# Substitutions in a minibinder against an Oceanithermus DUF4402 protein

The target was a DUF4402 domain-containing protein from Oceanithermus.

Target sequence: MQKKIWIAALTLVLGLAWAGGNTTNFVVRMPEILWLEINGQPTEQVPVRVEDGRVSPGVLHVRVVGNTAWRLTVTATPLAGPLTLPPERLVLAGQTLSSLERTVREGVGSARFDLNLGVRLEPGEPAGPYEGLLTFVLYRL

Starting binder sequence: EYIIEVLAEDGKVFEIPVKPSEDESVIEIYSDEDSLRDFVKRVAEENGYKFNDFTFEGDFQWQ

Predicted structure:
């Protein structure tokens, strides 16, 4: 259902409703709210580790609580370990990651979603351990 | 923590703290004007008012 908010229309309704005498009108001050949680933590940085060719965490449970349109982006560091691997070896929700921001998701208001995280190693490369960091940014649109 | 302010036209102010990490029902208040209206109506009635309607202040988008 689409909601229609019209300040001028709300003002007219309040003016008309005043005739009742026993009812009260209110003003609500809503702050801008954008809140990000990943795997239950209020954090924008997620350490990643690759062991035995598998990345952990393998899934990111994302919760956005908000009242605006928003964009979630991610960057990744290189993976440090037996080799230094480029961040492009990481794949999040089907997208190859980078040291430059990539948009993961856009939305409006509150949302919950899962992002699968994977790693690609080439034949012959050590299976780990590697360490890196994902940094998320939640922008108001 | 965030504060929603509910101001009655008689000048009384009700400050309602909201912690997104603690209350799933809070998500609906931010996402849906009808849910917000029901919430404000409950605040009004709990404090002895007969609710009519409300207006918004602040930047936000509803779903």
């Amino acid at each position: 259902m689409q909601k229609k908010i019209w300040i001028a229309a709300l003002t007219l309704v309040l003016g008309l409703a005043w005739a009742g005498g026993n009812t009260t009108n209110f003003v609500v001050r809503m702050p801008e709210i954008l809140w990000l949680e990943i795997n239950g933590q209020p954090t924008e940085q997620v350490p990643v580790r690759v062991e035995d060719g598998r990345v952990s965490p393998g899934v990111l449970h994302v919760r956005v609580v908000g009242n605006t349109a928003w964009r979630l982006t991610v960057t990744a560091t290189p993976l440090a370990g037996p080799l230094t691997l480029p961040p492009e070896r990481l794949v999040l929700a089907g997208q190859t990651l980078s040291s430059l921001e990539r948009t993961v998701r856009e939305g409006v208001g509150s949302a919950r979603f899962d992002l699968n995280l994977g790693v690609r190693l080439e034949p012959g490369e050590p299976a780990g351990p590697y360490e890196g960091l994902l940094t998320f940014v939640l922008y108001r649109l | 923590e965030y504060i929603i302010e509910v101001l009655a036209e008689d000048g009384k102010v009700f400050e309602i703290p909201v912690k997104p990490s603690e209350d799933e029902s809070v998500i609906e208040i931010y996402s849906d004007e009808d849910s917000l209206r029901d919430f404000v109506k409950r605040v009004a009635e709990e404090n002895g008012y007969k609710f009519n309607d409300f207006t918004f202040e602040g930047d936000f988008q509803w779903q």

All structures and binding effects were computed, not measured, and may be mistaken.

Round 1. The substitution p.Phe56Pro changed a residue in the binder's third strand that only grazed target Val28. Predicted binding was improved, and the variant became the parent sequence. Proline made equally little contact with Val28, so the contacts did not explain the gain.

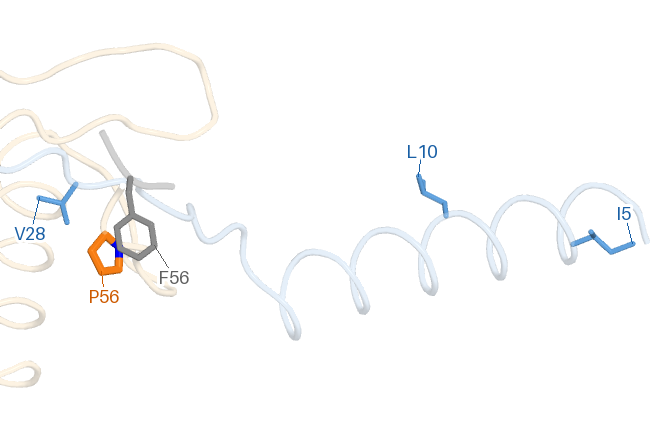
The p.Phe56Pro site with target Ile5, Leu10 and Val28; close-ups show the old side chain in gray, the new one in orange and target residues in blue. In every panel, a dashed line is a polar contact in that particular model; the text follows the consensus of the predictions, so the two can differ.

Round 2. In p.Tyr30His + p.Gln61His, the first-helix tyrosine had rested on target Met30, Ile33 and Asn67 and hydrogen-bonded with Pro31 and Ser110, while the loop glutamine had touched target Val108. The pair ranked lower and was dropped. His30 kept the packing without the hydrogen bonds, and His61 added target Asn67 and Thr68. A smaller, more polar ring may have suited the hydrophobic patch less well, although neither substitution was tested alone.

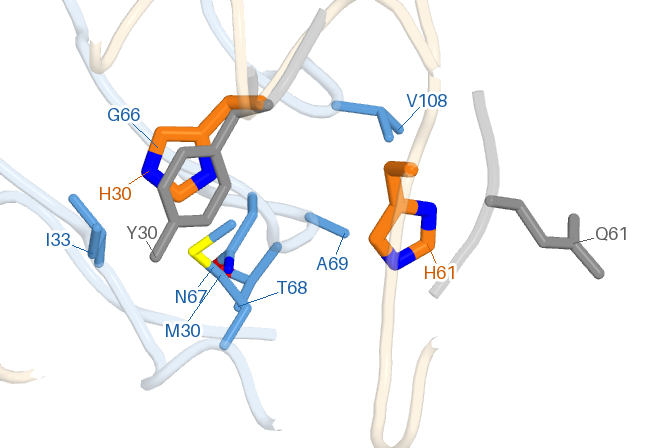
The p.Tyr30His + p.Gln61His sites with target Met30, Ile33, Asn67, Thr68 and Val108.

Round 3. The pair p.Ile3Met + p.Glu9Val replaced a first-strand residue that skimmed target Arg29 and Pro31, and a loop residue that lay against target Thr24 and Asn25. It underperformed in silico and was not kept. Met3 remained peripheral, while Val9 retained only the hydrogen bond between its own backbone and that of Asn25. Losing the glutamate's packing and additional hydrogen bond was a plausible cause, but was not isolated.

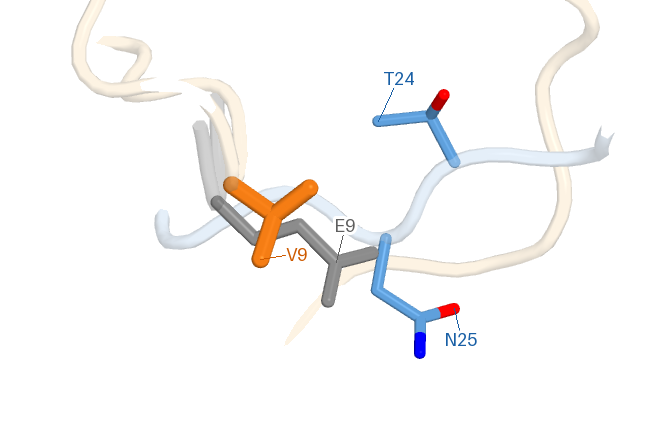
The p.Glu9Val site with target Thr24 and Asn25.

Round 4. With p.Phe60Tyr, a hydroxyl was added to a loop residue that contacted target Met30 and Asn67. Predicted binding was essentially unchanged, and the parent sequence stayed. Tyr60 preserved both contacts and hydrogen-bonded to Asn67, a bond that may merely have replaced one with water.

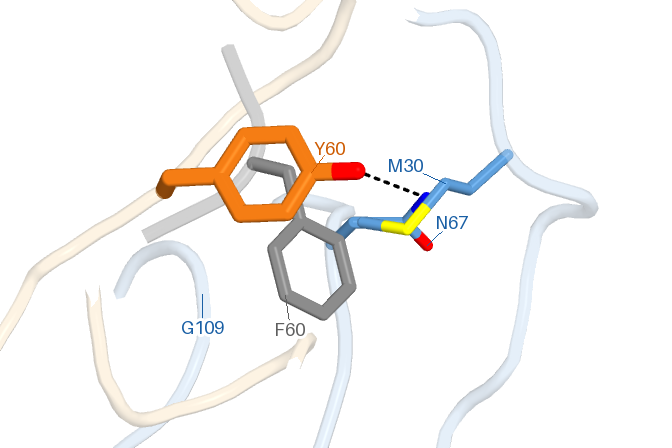
The p.Phe60Tyr site with target Met30, Asn67 and Gly109.

Round 5. The substitution p.Phe51Tyr altered a loop residue lying against target Phe26. It was predicted to be harmless but was not adopted. Tyr51 held the same contact, suggesting that either ring could serve.

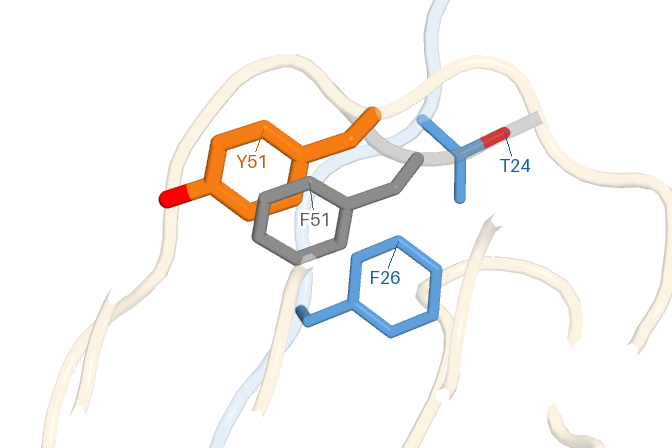
The p.Phe51Tyr site with target Thr24 and Phe26.

Round 6. In the first helix, p.Ser31Tyr enlarged a residue that lightly touched target Val65 and Ser110. The variant ranked worse and was discarded. Tyr31 only brushed Ser110, and binder Phe60 lost its contact with target Asn67. The bulky ring may have disturbed nearby packing without supplying any of its own.

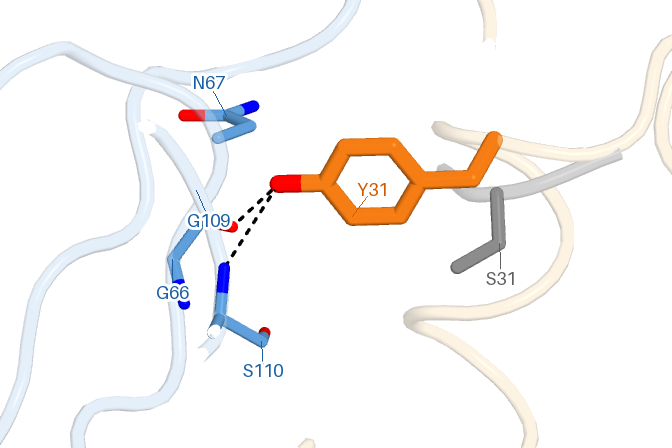
The p.Ser31Tyr site with target Gly66, Asn67, Gly109 and Ser110.

Round 7. Also in the first helix, p.Asp23Leu replaced a residue with no persistent target contact. It outperformed the parent sequence in silico and was carried forward. Leu23 settled against target Ile33 and Trp35, while binder Glu24 gained a salt bridge to target Arg63 and contact with Val65. Leucine probably covered a hydrophobic patch that a short, charged side chain could not use.

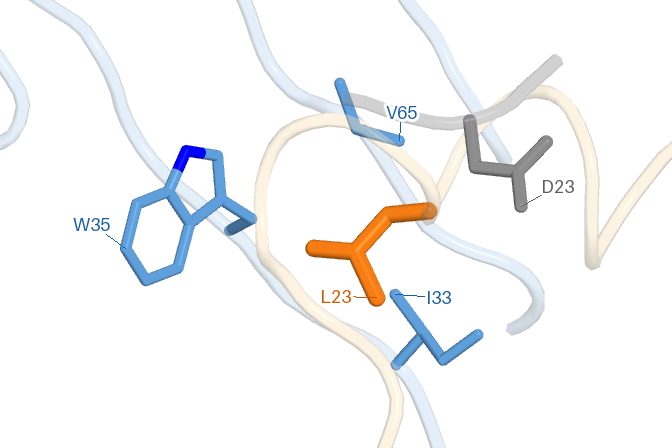
The p.Asp23Leu site with target Ile33, Trp35 and Val65.

Round 8. The pair p.Tyr30Phe + p.Asp59Pro changed the helix tyrosine, which now sat on target Val28 and Met30, and a loop aspartate close to the like-charged target Glu32. The variant ranked higher, and both substitutions entered the parent sequence. Phe30 kept the tyrosine's contacts, and Pro59 fitted against target Met30, Pro31, Glu32 and Asn67. Trading charge repulsion for packing may have helped, but its effect could not be separated from removal of the hydroxyl.

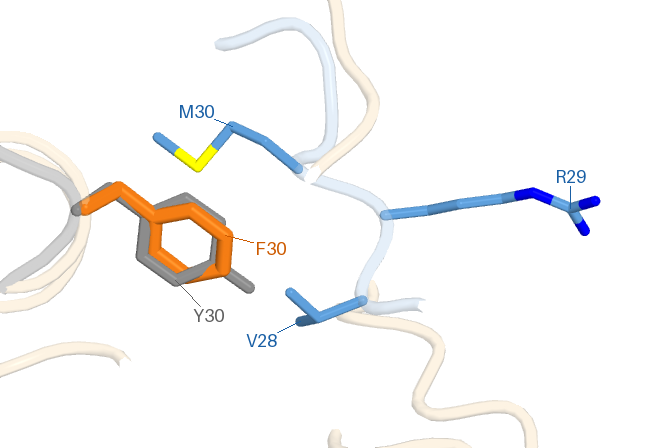
The p.Tyr30Phe site with target Val28, Arg29 and Met30.

Round 9. Near the binder's amino terminus, p.Tyr2Met removed a residue that touched target Glu32 and Ile33 and hydrogen-bonded to the Leu34 backbone. Predicted binding was reduced, so tyrosine stayed. Met2 contacted target Pro31 and Ile33 but lacked the hydrogen bond, which had probably helped anchor this end of the binder.

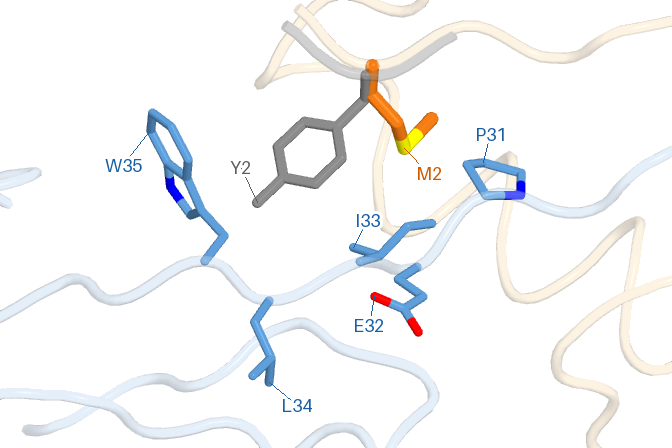
The p.Tyr2Met site with target residues Pro31 through Trp35.

Round 10. In the third strand, p.Glu57Tyr replaced a glutamate that lay across target Val27 and Arg29, formed a salt bridge with Arg29 and shared backbone hydrogen bonds with Val28 and Met30. The variant ranked about level with the parent sequence, which was retained. Tyr57 kept the backbone bonds and the packing on Arg29, suggesting that the salt bridge was dispensable.

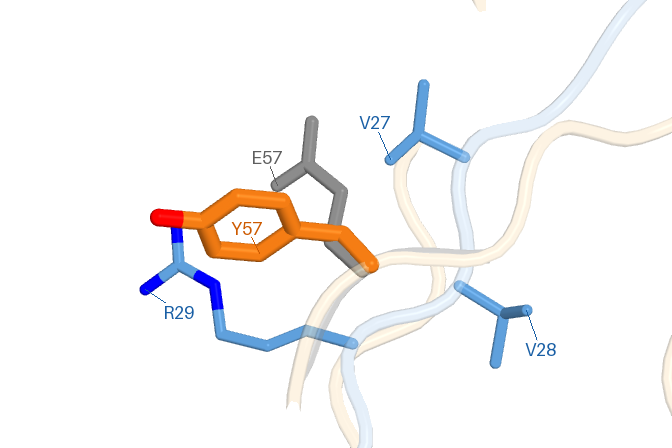
The p.Glu57Tyr site with target Val27, Val28 and Arg29.

Round 11. The substitution p.Glu57Lys reversed the charge of the same glutamate beside target Arg29. It left predicted binding about the same and was not kept. Lys57 lost the salt bridge but maintained the packing and backbone bonds, which apparently mattered more than charge.

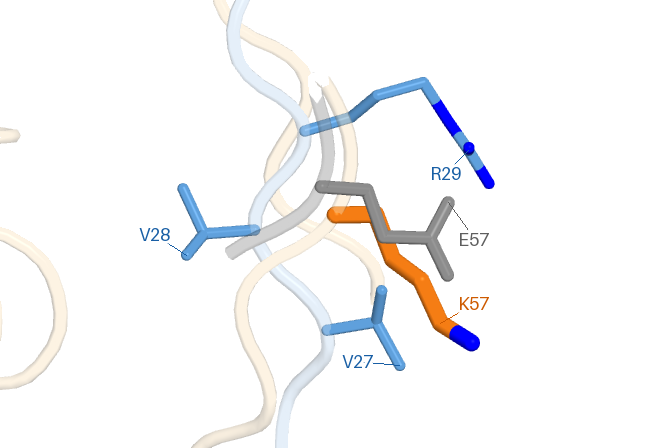
The p.Glu57Lys site with target Val27, Val28 and Arg29.

Round 12. In p.Glu1Lys + p.Leu7Lys, the terminal glutamate had made no lasting target contact, whereas the first-strand leucine had rested on target Val27 and Arg29. The pair was predicted to be harmless, and the parent sequence stood. Lys1 remained free of the target, and Lys7 gave up the packing but kept its backbone bond to Val27. Strand pairing again seemed to tolerate a different side chain.

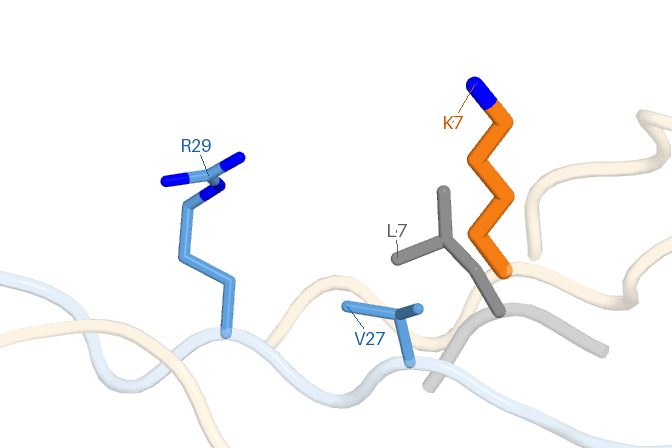
The p.Leu7Lys site with target Val27 and Arg29.

Round 13. The pair p.Phe54Tyr + p.Glu57Ile altered two third-strand residues, one against target Phe26 and Val28, the other against Val27 and Arg29. The ranking hardly moved, and neither was adopted. Both new residues preserved that packing, which may have sufficed despite loss of the salt bridge and of binder Leu7's packing.

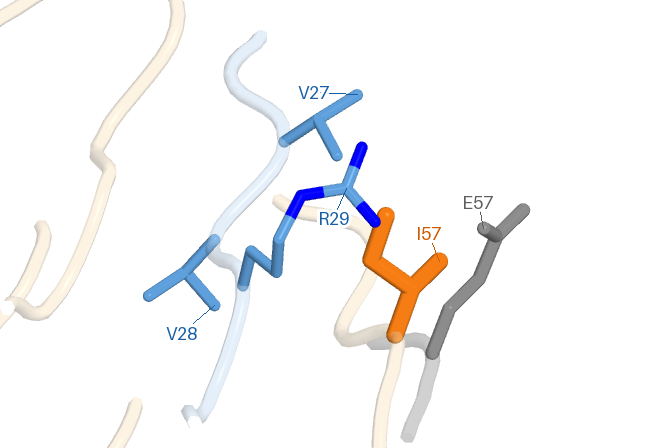
The p.Glu57Ile site with target Val27, Val28 and Arg29.

Round 14. In the first strand, p.Val6Trp enlarged a residue that sat against target Phe26. The variant ranked far worse and was rejected. Trp6 instead contacted target Leu10, Leu14 and Val28, while binder Glu9, Leu36 and Pro59 lost contacts with target Thr24, Val28 and Met30, respectively. The indole was probably too large for the space beside Phe26, forcing the modelled interface to rearrange.

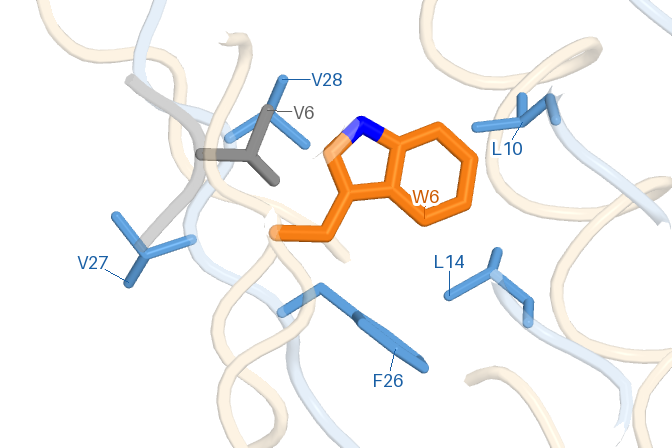
The p.Val6Trp site with target Leu10, Leu14, Phe26, Val27 and Val28.

Round 15. With p.Phe30Leu, an aliphatic side chain replaced the ring lying on target Val28 and Met30. This was predicted to be harmful, and phenylalanine remained. Leu30 reached only Met30, and binder Val26 lost its contact with that residue. Leucine appeared too small to span both target side chains.

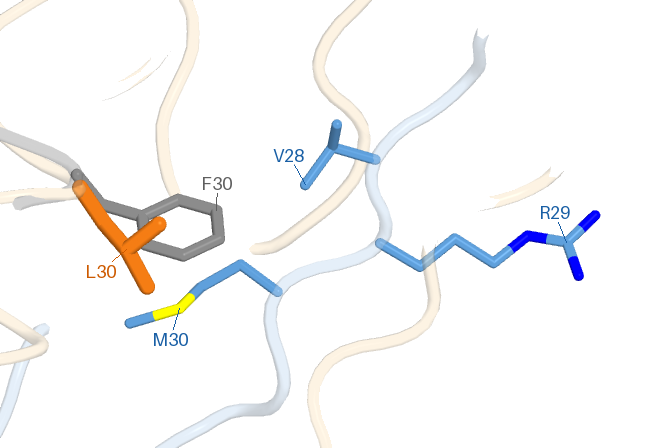
The p.Phe30Leu site with target Val28, Arg29 and Met30.

Round 16. The substitution p.Leu23Val shortened the helix residue covering target Ile33 and Trp35. Predicted binding was greatly reduced, so leucine was kept. Val23 touched only Ile33, binder Pro20 also parted from Trp35, and binder Tyr2 lost its hydrogen bond to target Leu34. The position seemed to need reach as well as hydrophobicity, and valine's lower helix propensity may have added to the cost.

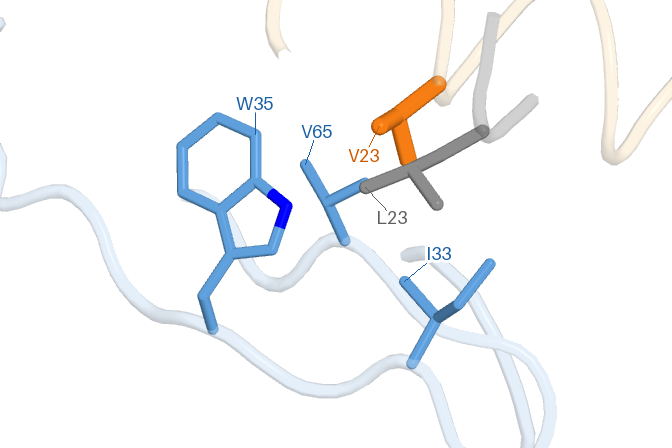
The p.Leu23Val site with target Ile33, Trp35 and Val65.

The best design was the parent sequence established in round 8, carrying p.Asp23Leu + p.Tyr30Phe + p.Phe56Pro + p.Asp59Pro. It ranked far better than the starting binder, and its interface was predicted with confidence.

Final binder sequence: EYIIEVLAEDGKVFEIPVKPSELESVIEIFSDEDSLRDFVKRVAEENGYKFNDFTPEGPFQWQ

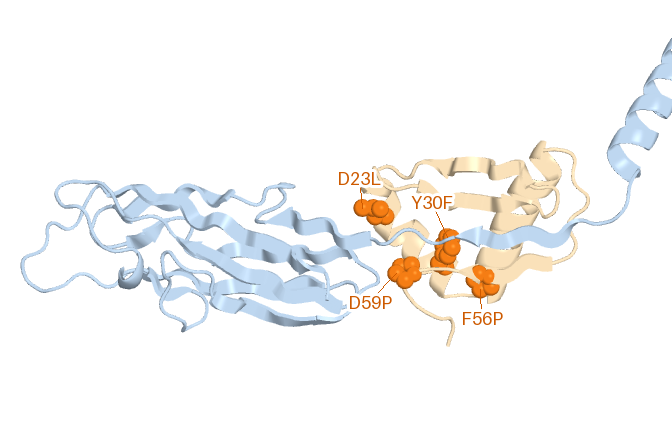
The whole final complex, with the target in pale blue, the binder in pale orange and side chains that differ from the start as orange spheres.

Overall, the predictions favored a binder that paired its backbone with target Thr24 through Met30, using binder residues 5, 7 and 9 on one side and 50, 52, 53, 55 and 57 on the other. Side chains facing target Val27 and Arg29 tolerated change, and position 57 needed no salt bridge. Around target Phe26, the models favored compact valine at binder position 6 and accepted either phenylalanine or tyrosine at 51 and 54.

Elsewhere, they favored leucine at binder position 23 to reach target Ile33 and Trp35, phenylalanine at 30 to span target Val28 and Met30, and tyrosine at 2 to bond with the target's Leu34 backbone. Proline was preferred at 56 for unclear reasons, and at 59 as part of a pair. The predictions argued against bulky rings at 6 and 31, smaller side chains at 23 and 30, and, less certainly, replacing binder Glu9 with valine.